# Reshaping a nanobody against molybdenum cofactor guanylyltransferase

A phenylalanine sits at the tip of a helix on molybdenum cofactor guanylyltransferase from Alcaligenaceae, just where the chain turns into a loop. That ring and its neighbors, several of them acidic, formed the site for a designed nanobody.

Target sequence: MLAGLSTPLPSLAAVILAGGLGRRMGYQQKGLLSLNQRPLIEHILDKISPYTEHIMISANAAHEQYQAFGYPVVADLAPYQQRGPLAGIYSGITQLAEDIELIQILPCDSPYLPNNLAWLFYQYLESHPDKDLVVAATDDKVHPVIMQCRRRILQPLKTYLDDPAKQNRVMGFIRSCDYGTIQFSNHQQFTNINEPSLLAGYQV

Starting nanobody: QVQLVESGGGLVRTGGSLRLSCAASGSTSNIRYIKWYRQAPGLQREWIATIRRDGKVVYASSVEGRFTGSRENEETVYLYLNNLEPEDTAVYYCEVRLFFSGESYWGQGTQVTVSS

Here is the predicted structure of the unmutated complex.
Amino acid sequence: MLAGLSTPLPSLAAVILAGGLGRRMGYQQKGLLSLNQRPLIEHILDKISPYTEHIMISANAAHEQYQAFGYPVVADLAPYQQRGPLAGIYSGITQLAEDIELIQILPCDSPYLPNNLAWLFYQYLESHPDKDLVVAATDDKVHPVIMQCRRRILQPLKTYLDDPAKQNRVMGFIRSCDYGTIQFSNHQQFTNINEPSLLAGYQV
Amino acid sequence: QVQLVESGGGLVRTGGSLRLSCAASGSTSNIRYIKWYRQAPGLQREWIATIRRDGKVVYASSVEGRFTGSRENEETVYLYLNNLEPEDTAVYYCEVRLFFSGESYWGQGTQVTVSS
């Protein structure tokens, strides 16, 4: 997809999950590590920026380093700190403009995602108005943080996060929603980059 | 390939203002953002602002409220430096970053000197 070819999708925004406090990742900011001389988050930005300029980066550390990519950076809101990816999703959506109706959620560590993923999810939700969200699946698993959701999930998500009996896992919240799945045949496109030998530090 | 020219630097007194410009030429259709950096003598280059294609600007905390970026068109941006202090003395550079390839191009810089 060339940058000069614009096919934006109306009322779509994105929240990119760039990571938590860094403890589980050895205090490294995975989104800032380089693959093929490009930071991981930039690979994700290439996948979504043809469809929307309304992009939010969810990060709890390295705020200015993420900010240098030109998008707002949001940390987890105080009541939901340390509640995992759901906190980032909630906090990101709350900061989006009121005319945003659909939100693409993406991890920062899946640089090979299909170029048309956001478009496919958008078309699915346009044709299934009763669904709250759609999530990616491959033959081997569901990929919960690769989903597109309606803004209307915000209040149910808040209620879920406010309930101390609920687990922090994204799939737990998804199961409480009316959700669909889109099956992708090439599971390698959904590979998370977890091998340090493929990564190098990125300097902003 | 992209070529960048910064201009508008100079000598100003404390409290003064300058407008810097950065003009890109060449193969400019794939520009992702135009960023401003500065480098004071003996220090590392510091990111100060990123100007998006849609004209929105994100600032480093060190300059927020005093510096204002704007986009004239896809190839030309400005950086307005207000309430300048001697600590703002530096060579100011712009960087263009391209979509997909991730290639970066830098200008030669423009000197800003703030005297007391």
């Amino acid at each position: 997809m060339l940058a000069g070819l614009s096919t934006p999708l109306p009322s779509l925004a994105a929240v990119i999950l760039a990571g938590g406090l860094g403890r589980r990742m050895g205090y490294q900011q995975k989104g800032l590590l380089s693959l093929n001389q490009r930071p991981l988050i930039e690979h994700i930005l290439d996948k979504i920026s043809p469809y929307t300029e309304h992009i939010m980066i969810s990060a709890n550390a390295a705020h200015e380093q993420y900010q240098a990519f030109g998008y707002p950076v949001v940390a987890d809101l105080a009541p939901y700190q340390q509640r995992g990816p759901l906190a980032g999703i909630y906090s990101g959506i709350t900061q989006l403009a009121e005319d945003i109706e659909l939100i693409q959620i993406l991890p920062c560590d899946s640089p090979y995602l299909p170029n048309n993923l956001a478009w496919l999810f958008y078309q699915y939700l346009e044709s299934h108005p009763d669904k709250d969200l759609v999530v990616a699946a491959t033959d081997d698993k569901v990929h919960p943080v690769i989903m597109q959701c309606r803004r209307r999930i915000l209040q149910p998500l808040k209620t879920y996060l406010d309930d101390p009996a609920k687990q922090n896992r994204v799939m737990g919240f998804i199961r409480s929603c009316d959700y669909g799945t889109i099956q992708f045949s090439n599971h390698q496109q959904f590979t998370n980059i977890n091998e340090p030998s493929l990564l190098a530090g990125y300097q902003v | 390939q992209v070529q960048l020219v910064e201009s508008g630097g100079g000598l100003v007194r404390t409290g003064g203002s300058l407008r810097l410009s950065c003009a890109a030429s060449g193969s400019t259709s794939n520009i992702r953002y135009i960023k401003w950096y500065r480098q004071a003598p003996g220090l590392q280059r510091e990111w100060i602002a990123t100007i998006r294609r849609d004209g929105k600007v994100v600032y480093a905390s060190s300059v927020e409220g005093r510096f204002t970026g704007s986009r004239e068109n896809e190839e030309t941006v400005y950086l307005y430096l207000n309430n300048l202090e001697p600590e703002d003395t530096a060579v100011y550079y712009c960087e263009v970053r391209l979509f997909f390839s991730g290639e970066s191009y830098w200008g030669q810089g423009t000197q800003v000197t703030v005297s007391s």

Nothing here was measured; every structure and outcome was predicted. A script made each variant by swapping residues in the best design so far, called the reference. Swaps always belong to the nanobody, which is numbered sequentially rather than by an antibody scheme.

Variant 1. F99→Y + F100→G changed two CDR3 rings. F99 had grazed target D46 and S49, while F100 had rested on target L2 and D46 and made backbone hydrogen bonds to R38 and D46. Predicted engagement remained about steady, so the reference stayed. Y99 kept the same light contacts and G100 only brushed R38 and D46, suggesting that the ring at 100 added little.

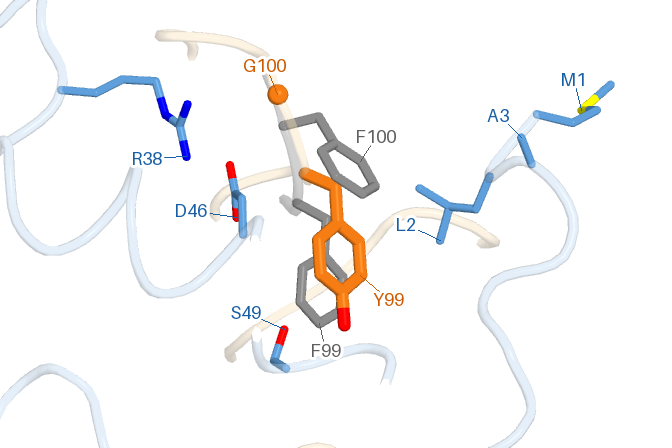
F99→Y + F100→G, with old side chains in gray, new ones in orange, and target residues including L2, R38, D46 and S49 in blue. Only one of the repeated predictions is pictured each time, with dashes for its possible hydrogen bonds; the discussion ignores those that don't recur across predictions.

Variant 2. R52→K + F99→L altered CDR2 and the lightly engaged F99. R52 had hydrogen-bonded to the backbone of target E53 and G70 and lain against G70 and Y71. The modelled grip was greatly loosened, and no reliable pose emerged. Lysine keeps the charge, so arginine's flat, multi-donor tip may have been what mattered, though F99→L could share the blame.

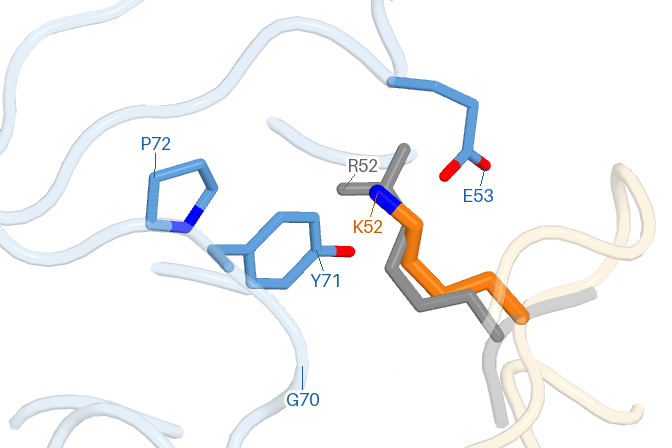
R52→K beside target E53, G70, Y71 and P72.

Variant 3. S29→R + F100→G changed a CDR1 serine with no lasting contact and again removed the ring lying on target L2 and D46. Computed engagement persisted essentially unchanged, and the reference stayed. R29 found no steady partner, while G100 kept the backbone bond to target R38, which needs no side chain.

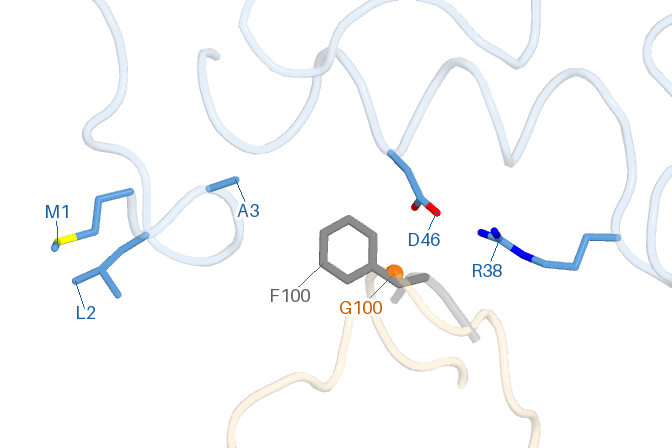
F100→G near target L2, R38 and D46.

Variant 4. N30→D + F99→N replaced two marginal contacts, CDR1's N30 by target L2 and A3, and F99 by target D46 and S49. The pair was a predicted downgrade to binding. With no dependable pose, the cause was unclear, although extra negative charge may suit this acidic site poorly.

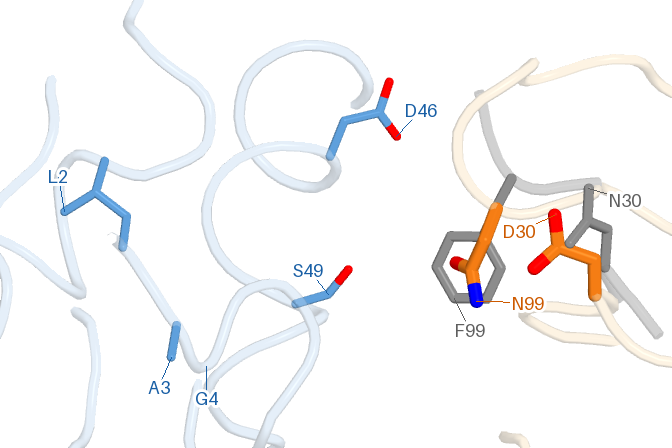
N30→D + F99→N near target L2, A3, D46 and S49.

Variant 5. R52→G + F100→W removed the arginine bonded to target E53 and G70 and enlarged the ring on target L2 and D46. Of the two designs, the better predicted binder was the reference, by far. The variant could not be placed reliably, plausibly because glycine replaces none of arginine's side-chain contacts.

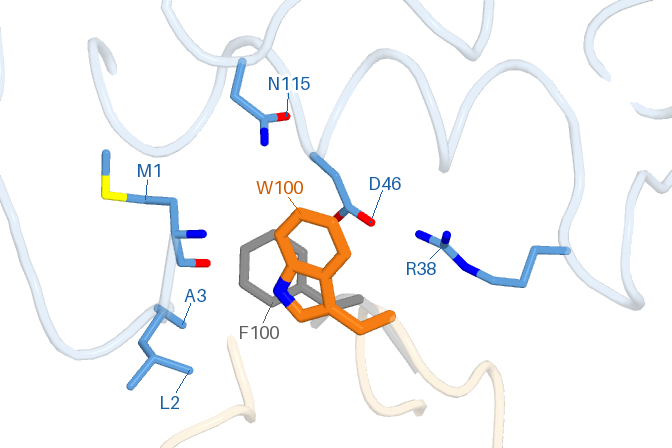
F100→W overlaid on the reference pose, near target L2, R38, D46 and N115.

Variant 6. R32→K + R53→E changed two arginines. In CDR1, R32 had leaned on target E42 and formed a salt bridge with D46, whereas CDR2's R53 had no steady partner. Predicted engagement faded sharply, leaving no settled pose. Lysine's shorter reach or the charge reversal near an acidic surface could have been responsible.

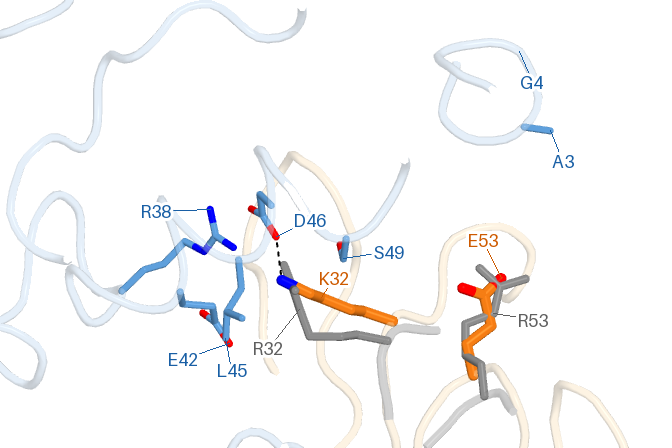
R32→K + R53→E with target residues including E42, L45 and D46.

Variant 7. Y33→I + F100→K replaced a CDR1 tyrosine that had pressed on target F69 and bonded to its backbone, plus the ring on target L2 and D46. The modelled grip was tightened, and this became the reference. I33 only skimmed target A68 and F69, and K100 kept a backbone bond to R38. These sparser contacts did not explain the gain, though lysine may have complemented the site's negative charge.

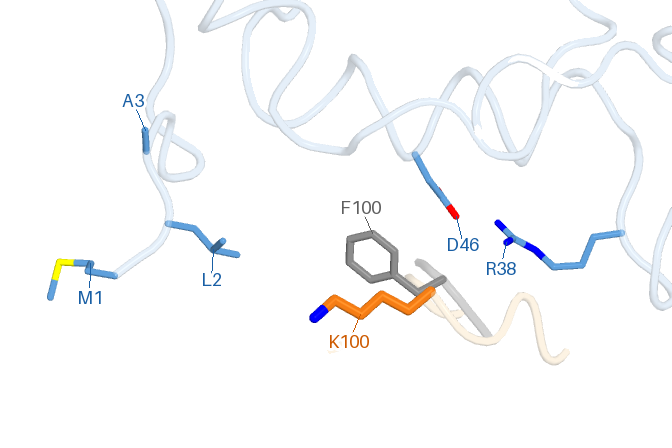
F100→K near target L2, R38 and D46.

Variant 8. V58→Q + L98→F changed a CDR2 valine resting on target Q67 and G70 and a CDR3 leucine with no lasting contact. Computed engagement intensified, and both swaps were carried forward. Q58 hydrogen-bonded to Q67 and extended its packing to target Y71 and P72, while F98 made no steady contact. Glutamine's length and polar tip offered the visible explanation, but neither swap was tested alone.

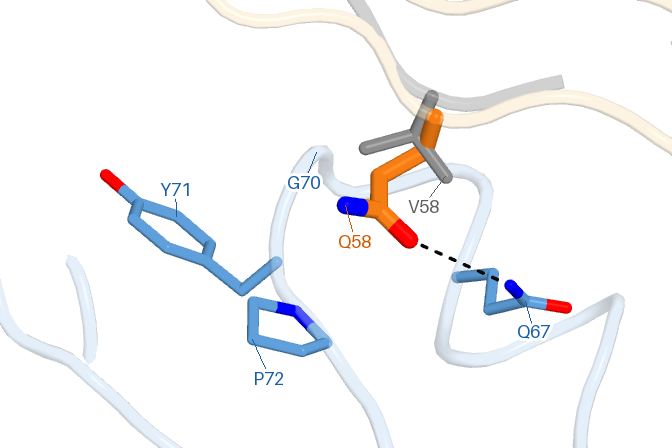
V58→Q beside target Q67, G70, Y71 and P72.

Variant 9. I34→M + K56→V altered CDR1 and CDR2 residues that had no steady hold on the target. They amounted to a large downgrade in expected binding, with no trustworthy pose. Contacts did not explain it; the swaps may have disturbed the nanobody's own structure.

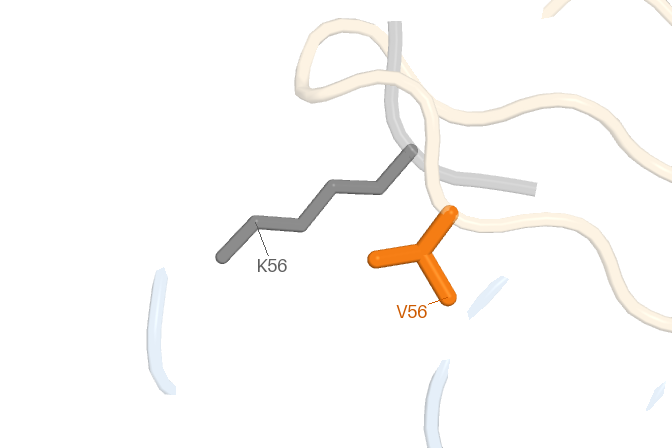
K56→V, with no target residue close enough to draw.

Variant 10. S101→Q + G102→L enlarged two CDR3 residues that had brushed target R38. Between reference and variant, the reference was much the better predicted binder. No convincing pose was found, perhaps because this stretch of loop needs small, flexible residues.

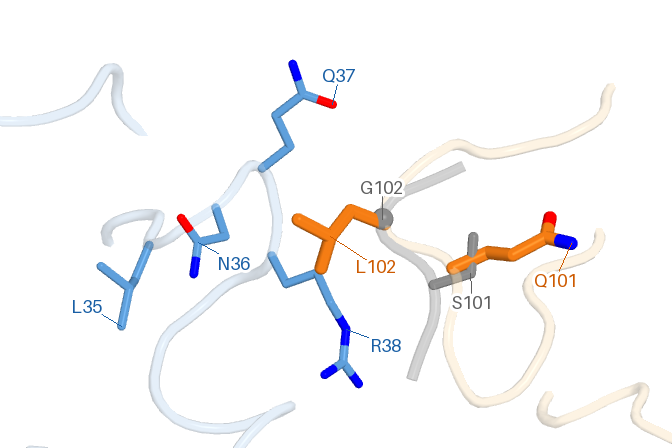
S101→Q + G102→L overlaid on the reference pose, near target L35, N36, Q37 and R38.

Variant 11. R52→S + S101→T changed the arginine bonded to target E53's backbone and lying on G70 and Y71, along with the serine near target R38. Modelled engagement fell steeply, and the pose became uncertain. Serine was probably too short to stand in for arginine, although T101 may also have hurt.

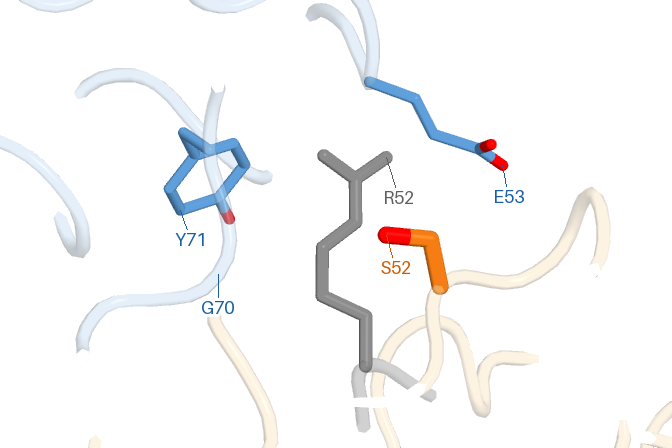
R52→S beside target E53, G70 and Y71.

Variant 12. R52→H + Y59→W replaced the same arginine and a CDR2 tyrosine that had grazed target Q67. The predicted grip was severely loosened, without a reliable pose. Histidine is flat but lacks arginine's reach and is usually uncharged. Every replacement of R52 so far had fared badly, implicating that position despite the accompanying swaps.

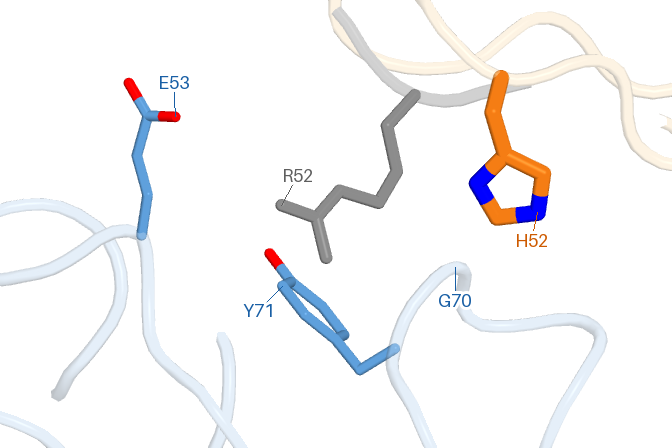
R52→H beside target E53, G70 and Y71.

Variant 13. Q58→D + R97→Y changed the glutamine bonded to target Q67 and a CDR3 arginine salt-bridged to target E42. Computed engagement waned dramatically, and no clear pose remained. Tyrosine cannot form that bridge, and aspartate is shorter than glutamine and negative, so either could have done the damage.

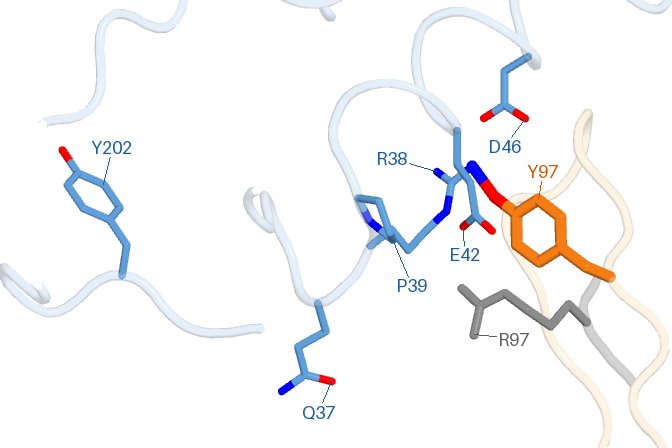
R97→Y near target R38, P39, E42 and D46.

Variant 14. N30→Y + D54→S replaced an asparagine now without steady contact and a CDR2 aspartate lying against the like-charged target E53. The pair was roughly neutral for predicted binding and was not kept. Y30 found no partner and S54 only brushed E53, suggesting that the repulsion had cost little.

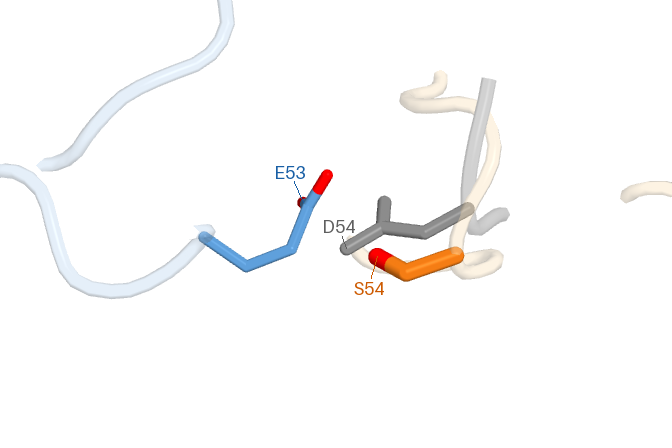
D54→S beside target E53.

Variant 15. N30→G + K35→V shrank two CDR1 residues, of which only K35 had a steady contact, with target A68. The better predicted binder was the variant, which became the reference. G30 made no lasting contact and V35 merely grazed A68, but nanobody R32 gained a hydrogen bond to the backbone of target F69. The swaps may have helped indirectly, by letting CDR1 settle differently.

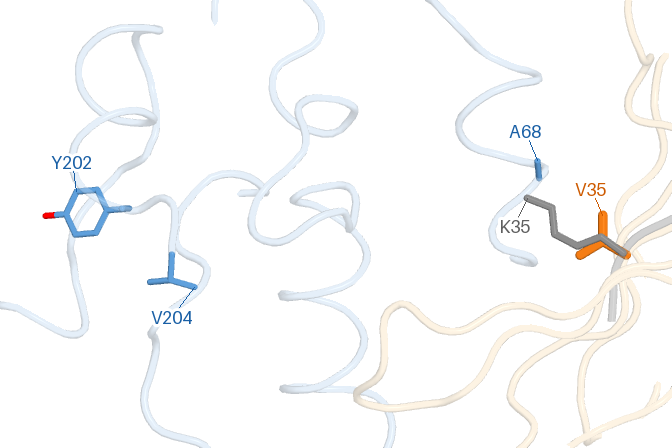
K35→V near target A68, Y202 and V204.

Variant 16. D54→G + F98→S removed the charge beside target E53 and a ring that now brushed target R38. Expected engagement faded drastically, with no credible pose. Since serine had been tolerated at 54, the likelier causes were glycine's extra flexibility or the loss of a ring supporting CDR3.

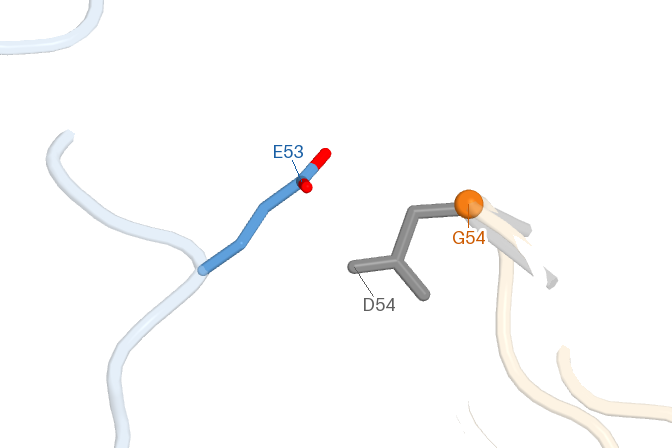
D54→G overlaid on the reference pose, beside target E53.

Variant 17. I33→Y + Q58→V restored two starting residues. I33 had by now settled against target F69, and Q58 had spanned target Q67, G70, Y71 and P72. The modelled grip was greatly loosened. Y33 still met F69 and bonded to target E42, but V58 lost the Q67 hydrogen bond and the reach to Y71 and P72. Nanobody R32 moved its salt bridge from E42 to D46 and released F69's backbone, and nanobody S101 lost a backbone bond to target R38. Tyrosine may have displaced R32, compounding the losses at 58.

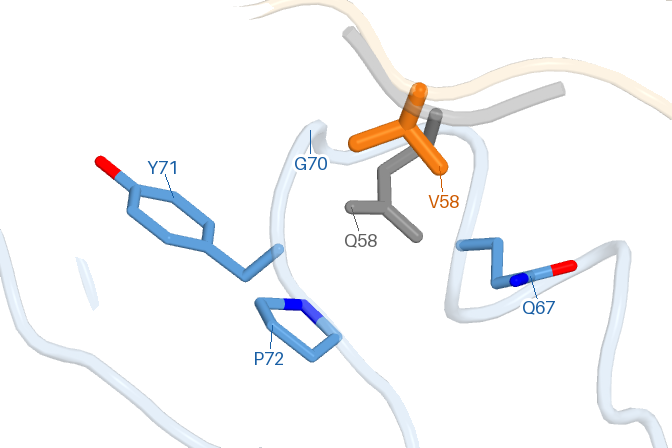
Q58→V beside target Q67, G70, Y71 and P72.

Variant 18. Y59→V + F98→L removed two rings that had only skimmed target Q67 and R38, respectively. Predicted engagement waned sharply. V59 still grazed Q67 and L98 had no steady contact, while nanobody K100 and S101 lost their backbone bonds to target D46 and R38. This fitted a role for F98 in shaping CDR3, though Y59→V could not be excluded.

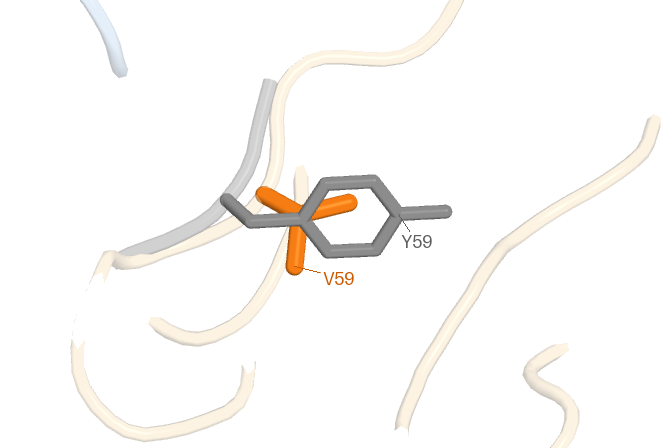
Y59→V, with no target residue close enough to draw.

The best design was variant 15, carrying N30→G + Y33→I + K35→V + V58→Q + L98→F + F100→K. It was predicted to bind far better than the start, with a confidently modelled interface.

Final nanobody: QVQLVESGGGLVRTGGSLRLSCAASGSTSGIRIIVWYRQAPGLQREWIATIRRDGKVQYASSVEGRFTGSRENEETVYLYLNNLEPEDTAVYYCEVRFFKSGESYWGQGTQVTVSS

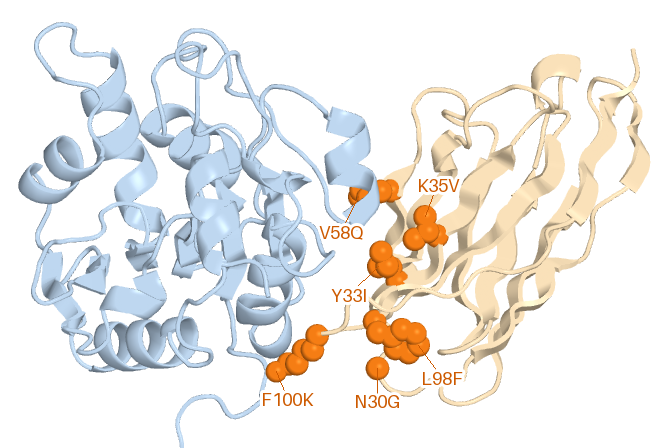
The final complex, with the target in pale blue, the nanobody in pale orange, and side chains that differ from the start as orange spheres.

The predictions favored a binder that met this target's exposed backbone and acidic side chains with long hydrogen-bond donors. Nanobody R52 reached the backbone of target E53, Q58 bonded to target Q67, and both lay along the target loop at G70 and Y71. Nanobody R32 and R97 formed salt bridges with target E42, and the hydrophobic I33 rested on target F69. Nanobody W47, T50 and S61, never varied, covered the helix bearing target E64 and A68. In CDR3, K100 and S101 bonded through their backbones, possibly supported by an aromatic residue at 98.

The predictions also favored the smaller G30 and V35 together in CDR1. They argued against replacing the nanobody's interface arginines, even with lysine, and against adding acidic residues, shortening Q58, removing the ring at 98 or enlarging 101 and 102 together. Because the swaps came in pairs, each single-position preference remains an inference.